Q: The target is a Nitratidesulfovibrio glycosyltransferase family 2 protein, possibly just one domain: MHTPRISVVVPNHNYGRFLDRFFSALAAQTFPPDAVEVVFVDDASSDDSVQHARRWQADGPWAAFRVLTLPRTGRPGPVRN

The starting design is a 79-residue minibinder: RLRLFLKQRGNGLTLTLVEDEDDDEGAPFPVEVKLHNLNEEQRKRAAEFFERVEKKGDFKDSIDSVAEIIEEFYDAVYQ

Predicted complex (target, then binder):
Amino acid sequence: MHTPRISVVVPNHNYGRFLDRFFSALAAQTFPPDAVEVVFVDDASSDDSVQHARRWQADGPWAAFRVLTLPRTGRPGPVRN
Amino acid sequence: RLRLFLKQRGNGLTLTLVEDEDDDEGAPFPVEVKLHNLNEEQRKRAAEFFERVEKKGDFKDSIDSVAEIIEEFYDAVYQ
Repeated sequence: MHTPRISVVVPNHNYGRFLDRFFSALAAQTFPPDAVEVVFVDDASSDDSVQHARRWQADGPWAAFRVLTLPRTGRPGPVRN
Repeated sequence: RLRLFLKQRGNGLTLTLVEDEDDDEGAPFPVEVKLHNLNEEQRKRAAEFFERVEKKGDFKDSIDSVAEIIEEFYDAVYQ
């Protein structure tokens, strides 16, 4: 199990139209992708955000890509994970 | 326009990139960049980076600007 040097936490609510550009720009950077974890946190989006995130999870170059969805009610705190 | 904040958490640091308060669209903000398990020299470089970037002033809250800031932060700390 790799410990990433860097975690990029991306909260999202209905910003699906920007995700491909954002993750493409992040993937184009020169830092080593095996040092990077992406944590995508979706706050009950109704657009295609989660589909975009799942695609980048499968195809992105990063060491890990986590997709977290906030619950509708009783949101846990910062959630940590 | 982006605002940046740097916080220390144990032996790690968090850079937060936040849109202006009257923003309603753009990149998925706030974006947090967490660096893990830093030694003292790396933490010093992160603080120096933050000071340099903060002095530059306004950044557009564009997606490309966020990605560039992340790369510069990584490079400053881990070179």

Where do they meet?

A: The binder's third strand pairs with a target strand around Ser7 and Val9. Its second helix covers the target's hydrophobic Phe18, Phe22 and Leu26 and reaches the loop containing Thr30 and Phe31. All structures and binding effects here are computed, not measured.

Q: With that design as the baseline, what do the binder substitutions V31R and K34E do?

A: Predicted binding is far weaker, so the baseline stays. Both sit in the third strand. Glu34 keeps the backbone hydrogen bond to target Ser7, and Arg31, like valine, only grazes the target. The contacts don't explain so large a drop.

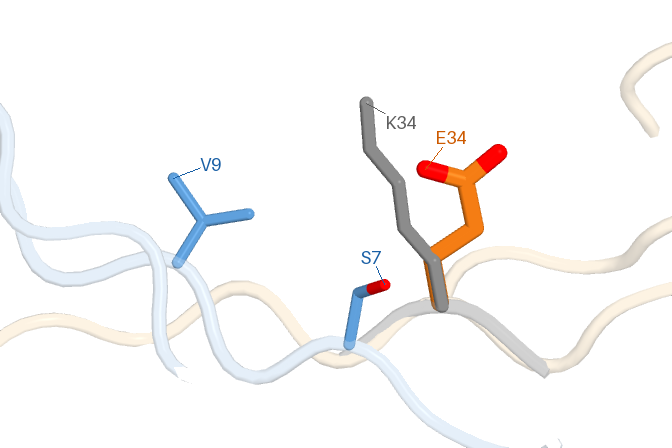
K34E beside target Ser7 and Val9, with the old side chain gray, the new one orange and target residues blue. Dashes in these pictures mark polar contacts in a single prediction; the text goes by what most predictions agree on, which may be fewer bonds.

Q: What about E25D with E32R?

A: This mutant scores about level with the baseline and is not kept. The shorter Asp25 loses a loop salt bridge to target Arg17, while Arg32 keeps its backbone bond to target Val9 but not the packing. A new salt bridge from binder Asp61 to target Arg21 may compensate.

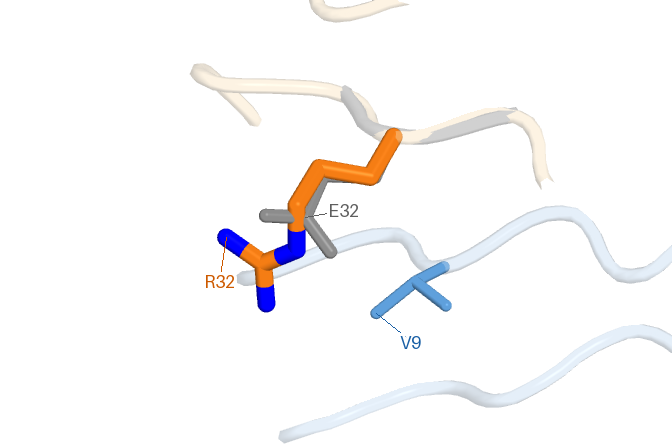
E32R beside target Val9.

Q: And E71D with D75H, in the second helix?

A: Predicted binding is stronger, making this the baseline. Asp71 retains glutamate's contacts with target Gln29, Thr30 and Phe31 and adds a hydrogen bond to the Phe31 backbone. His75 hydrogen-bonds to target Thr30, which aspartate hardly reached. A better polar fit to this loop probably outweighs some packing lost elsewhere, though neither substitution can be credited alone.

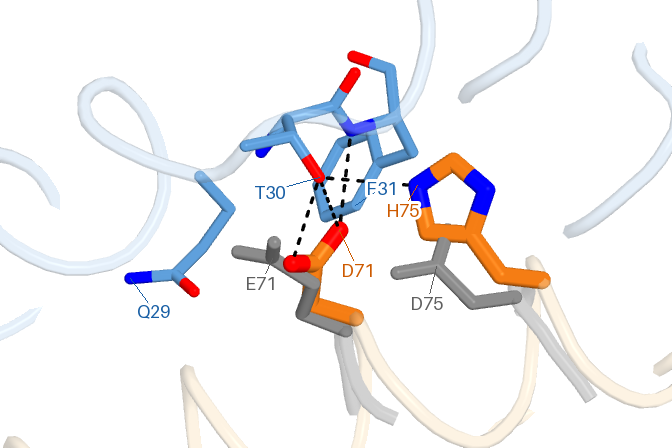
E71D and D75H with target Gln29, Thr30 and Phe31.

Q: How do K34R and I63L fare on that baseline?

A: Predicted binding is essentially unchanged, and neither is adopted. Arg34 meets target Ser7 and Val9 as lysine did. In the helix, Leu63 holds target Phe18 and Arg21 but lets go of Phe22, which binder Val31 now contacts.

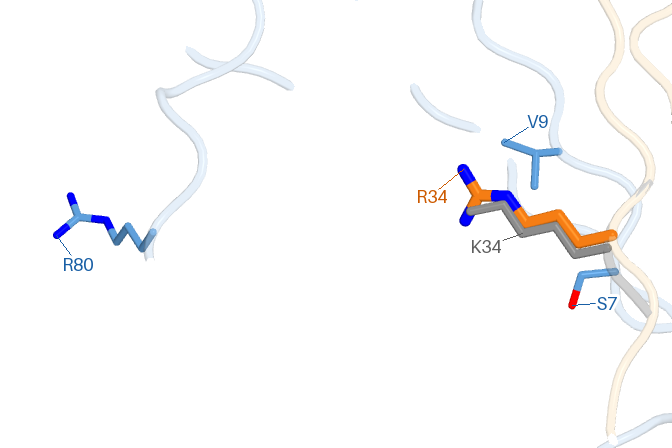
K34R with target Ser7, Val9 and Arg80.

Q: What if K34R comes with D71A?

A: It scores about the same, so the baseline stands. Ala71 still rests against target Gln29 and Phe31, but the hydrogen bonds from binder positions 71 and 75 to that loop disappear. That cautions against treating those bonds as essential.

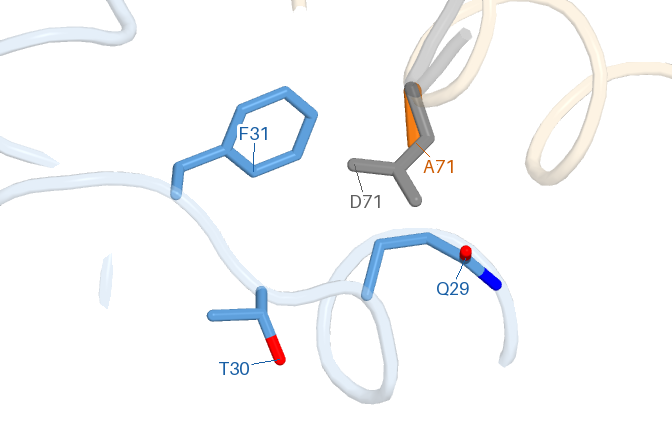
D71A with target Gln29, Thr30 and Phe31.

Q: What happens with P28I and V33I?

A: There is no clear change in predicted binding, and both are set aside. In the binder's loop, Ile28 trades proline's packing against target Val10 for a backbone hydrogen bond to Tyr15. The larger Ile33 reaches target Ile6 and Val8, while binder Glu32 loses its packing against target Val9.

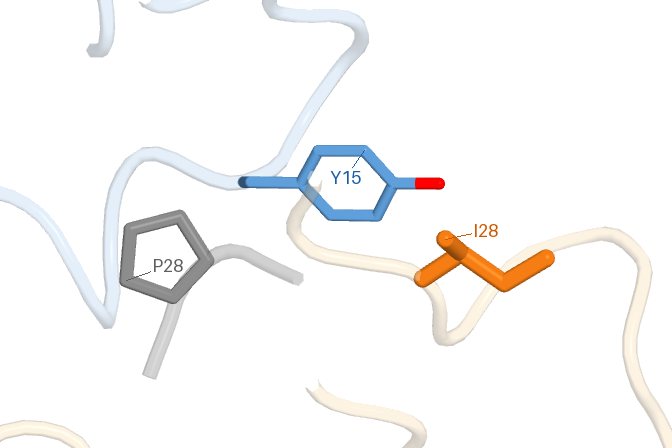
P28I near target Tyr15, with the old binder superimposed on the new pose.

Q: How about A27Q, P30V and V66I together?

A: This mutant scores above the baseline and replaces it. Val30 sits against target Pro11, which proline only brushed. Gln27 skims target Tyr15 from the loop, and Ile66 keeps the helix's contact with target Phe22. Binder Phe29 and Val31 gain contacts with target Phe18 and Phe22 respectively, and binder Glu19 forms a salt bridge with target Arg17. Valine suits a strand better than proline and may help seat this stretch, although its effect isn't isolated.

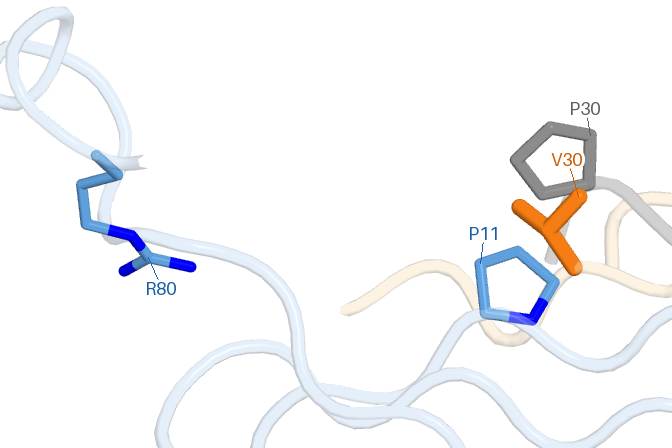
P30V with target Pro11 and Arg80.

Q: What comes of F5A, V30P and I63V?

A: Predicted binding is weaker, so they are dropped. Pro30 still meets target Pro11 and adds Tyr15, and Val63 keeps isoleucine's partners. Position 5, in the first strand, has no steady target contact either way. However, the binder's Glu19 salt bridge goes, as does His36's packing against target Pro4 and Arg5, suggesting an indirect cost.

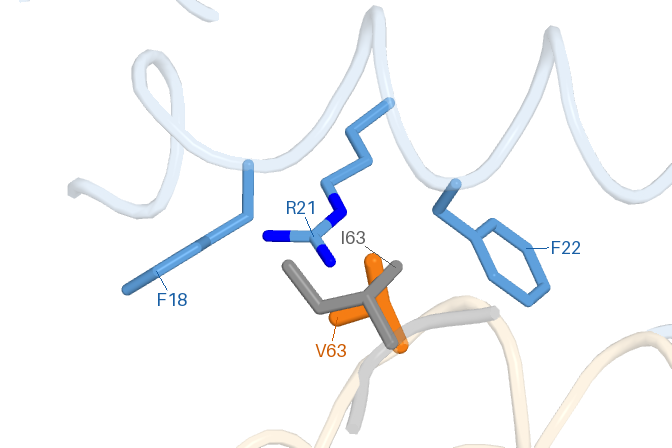
I63V with target Phe18, Arg21 and Phe22.

Q: And P28L with F49E?

A: The mutant roughly ties the baseline, which stays. Leu28 gains a backbone hydrogen bond to target Tyr15, but neighboring Phe29 loses target Val10 and Phe18, perhaps an even trade. Position 49, in the first helix, makes no lasting target contact as either residue.

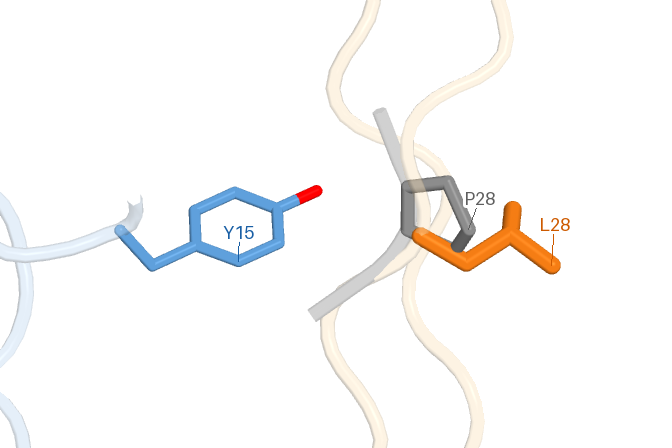
P28L beside target Tyr15.

Q: What does I63V do alongside D64E?

A: Predicted binding holds steady, and the pair isn't carried forward. Val63 still contacts target Phe18, Arg21 and Phe22. The longer Glu64 preserves the salt bridge to target Arg21 and adds packing against it and Ala25, which might make up for the smaller valine.

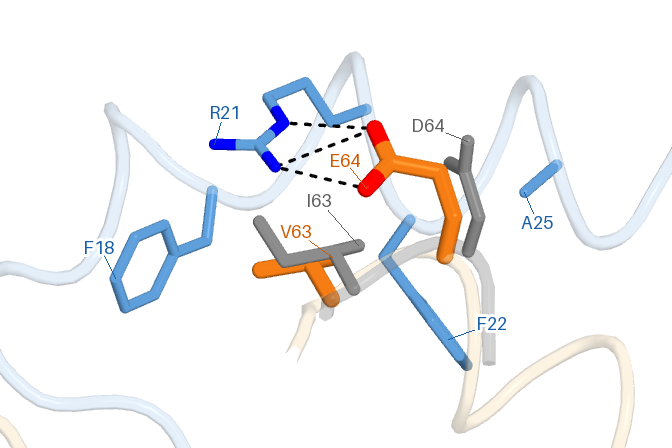
I63V and D64E with target Phe18, Arg21, Phe22 and Ala25.

Q: How does a mutant with H36S, I63P and H75T compare?

A: It scores below the baseline and is discarded. His36, just past the third strand, lies along target Pro4 through Ser7 and hydrogen-bonds to Arg5 and Ser7, whereas little Ser36 scarcely reaches Arg5. Thr75 loses the hydrogen bond to target Thr30. Pro63 keeps isoleucine's partners but may strain the helix. Any of these could contribute.

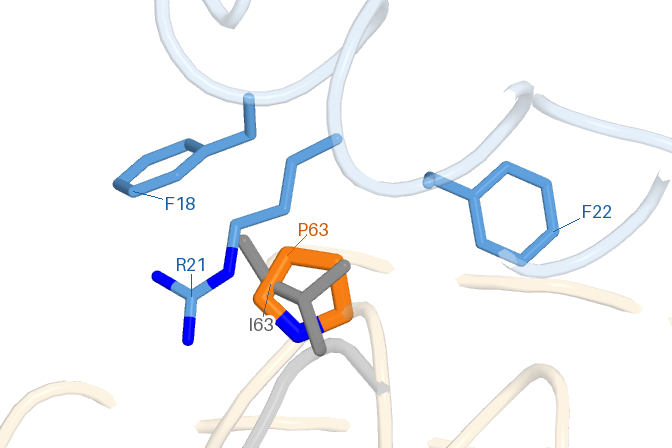
I63P with target Phe18, Arg21 and Phe22.

Q: What about V30P with Y74V?

A: Predicted binding weakens, leaving the baseline in place. On the second helix, Tyr74 hydrogen-bonds to target Arg5 and nestles among Arg5, Ile6, Phe31, Pro32 and Ala35. Valine, lacking the ring and hydroxyl, retains only Ile6 and Phe31. That is a plausible cause, though Pro30 may also hurt despite still meeting target Pro11.

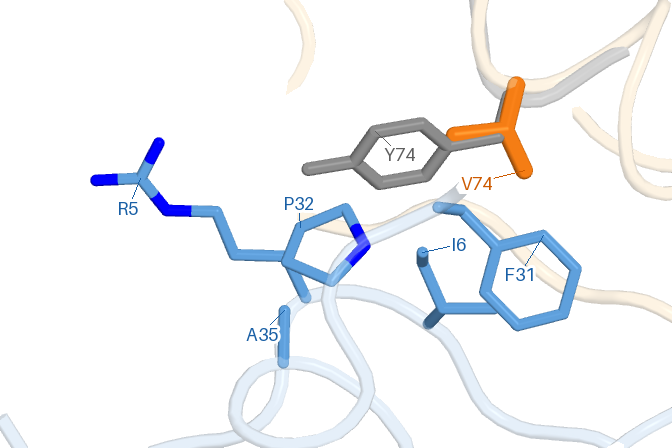
Y74V with target Arg5, Ile6, Phe31, Pro32 and Ala35.

Q: And V31A, L35G and I63L?

A: These score below the baseline and are not kept. Ala31 and Gly35 largely give up the strand's packing against target Phe22 and Ile6 respectively, and Leu63 also loses Phe22. Thinner hydrophobic cover probably matters, and glycine may loosen the strand.

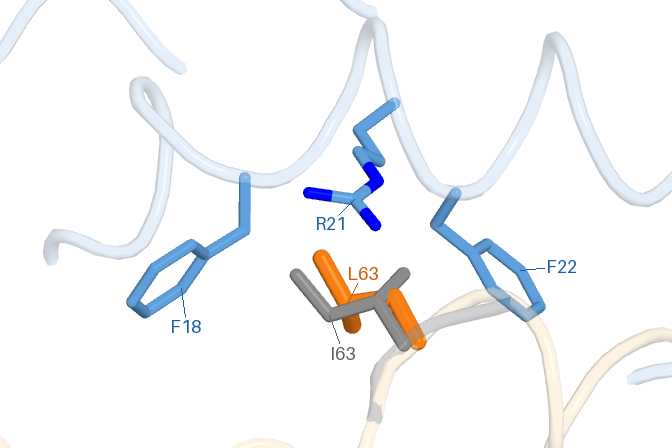
I63L with target Phe18, Arg21 and Phe22.

Q: What is the effect of I66Y with H75R?

A: Weaker predicted binding, so the baseline remains. Tyr66 still meets target Phe22, but Arg75 loses the hydrogen bond to target Thr30. Binder Glu19 and Phe29 also part from target Arg17 and Phe18. The bulky tyrosine may be shifting its neighbors, though the two effects can't be separated.

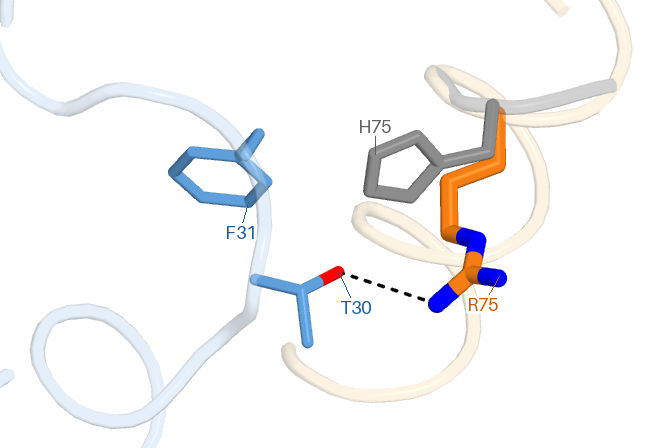
H75R with target Thr30 and Phe31.

Q: What do V30P and I63V do as a pair?

A: They score below the baseline and are left out. Pro30 only grazes target Val9 and Pro11, and Val63 loses target Phe18. Since I63V is tolerated alongside D64E, while every mutant restoring Pro30 scores lower, proline is the likelier cause.

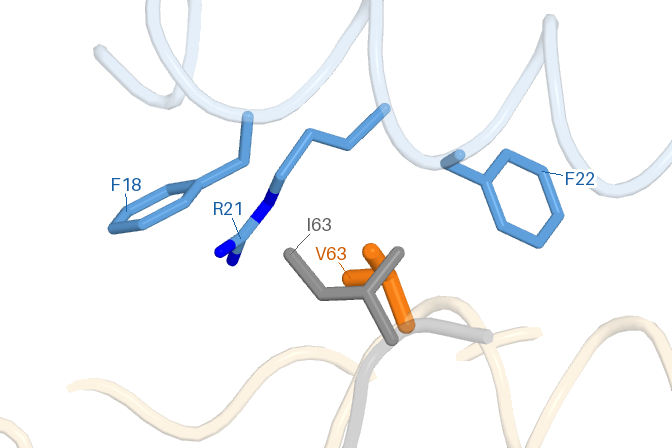
I63V beside target Phe18, Arg21 and Phe22.

Q: How about Q27I, P28W and Y74M?

A: Predicted binding is weaker, and the baseline holds. Ile27 gains packing against target Tyr15 and Phe18, and Trp28 makes a backbone hydrogen bond to Tyr15. Met74, however, keeps only target Ile6 and Phe31, as valine did. The loop's gains apparently cannot make up for losing the tyrosine's reach and hydrogen bond.

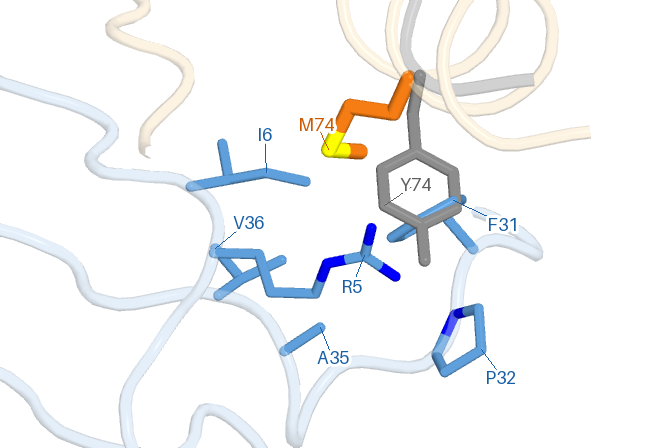
Y74M with target Arg5, Ile6, Phe31, Pro32, Ala35 and Val36.

Q: Which design is best overall?

A: The one carrying A27Q, P30V, V66I, E71D and D75H. It scores far above the start, and its interface is predicted with confidence. Its sequence is: RLRLFLKQRGNGLTLTLVEDEDDDEGQPFVVEVKLHNLNEEQRKRAAEFFERVEKKGDFKDSIDSIAEIIDEFYHAVYQ

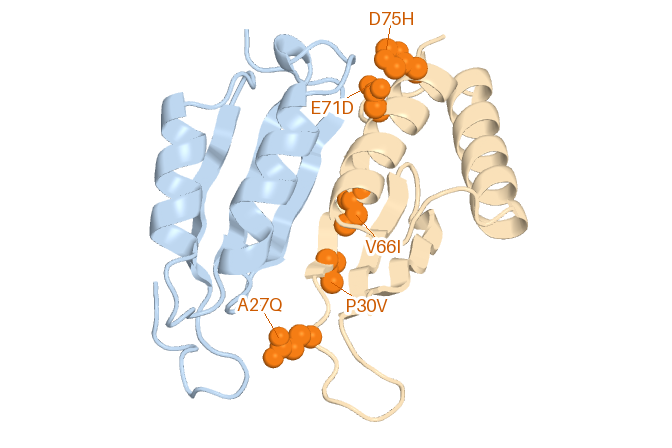
The final complex, with the target pale blue, the binder pale orange and side chains that differ from the start as orange spheres.

Q: What does this target want from a binder?

A: The predictions favor a strand that pairs with target Val9 and Ser7 through the backbone of binder positions 32 and 34, where arginine is also tolerated. They favor hydrophobic side chains at binder positions 30, 31, 33 and 35, followed by His36 lying along target Pro4 to Ser7.

On the binder's helix, they favor aliphatic residues at 63, 66 and 70 around target Phe22, an acid at 64 facing target Arg21, and Tyr74 spanning target Arg5 and Phe31. Binder Asp71 with His75 suits the target's Thr30 loop, although those hydrogen bonds appear dispensable.

They disfavor mutants that put proline at binder position 30, trim positions 31, 35 or 36, replace Tyr74, combine Tyr66 with Arg75 or, above all, combine Arg31 with Glu34. Because the substitutions come in groups, each single-position preference remains an inference.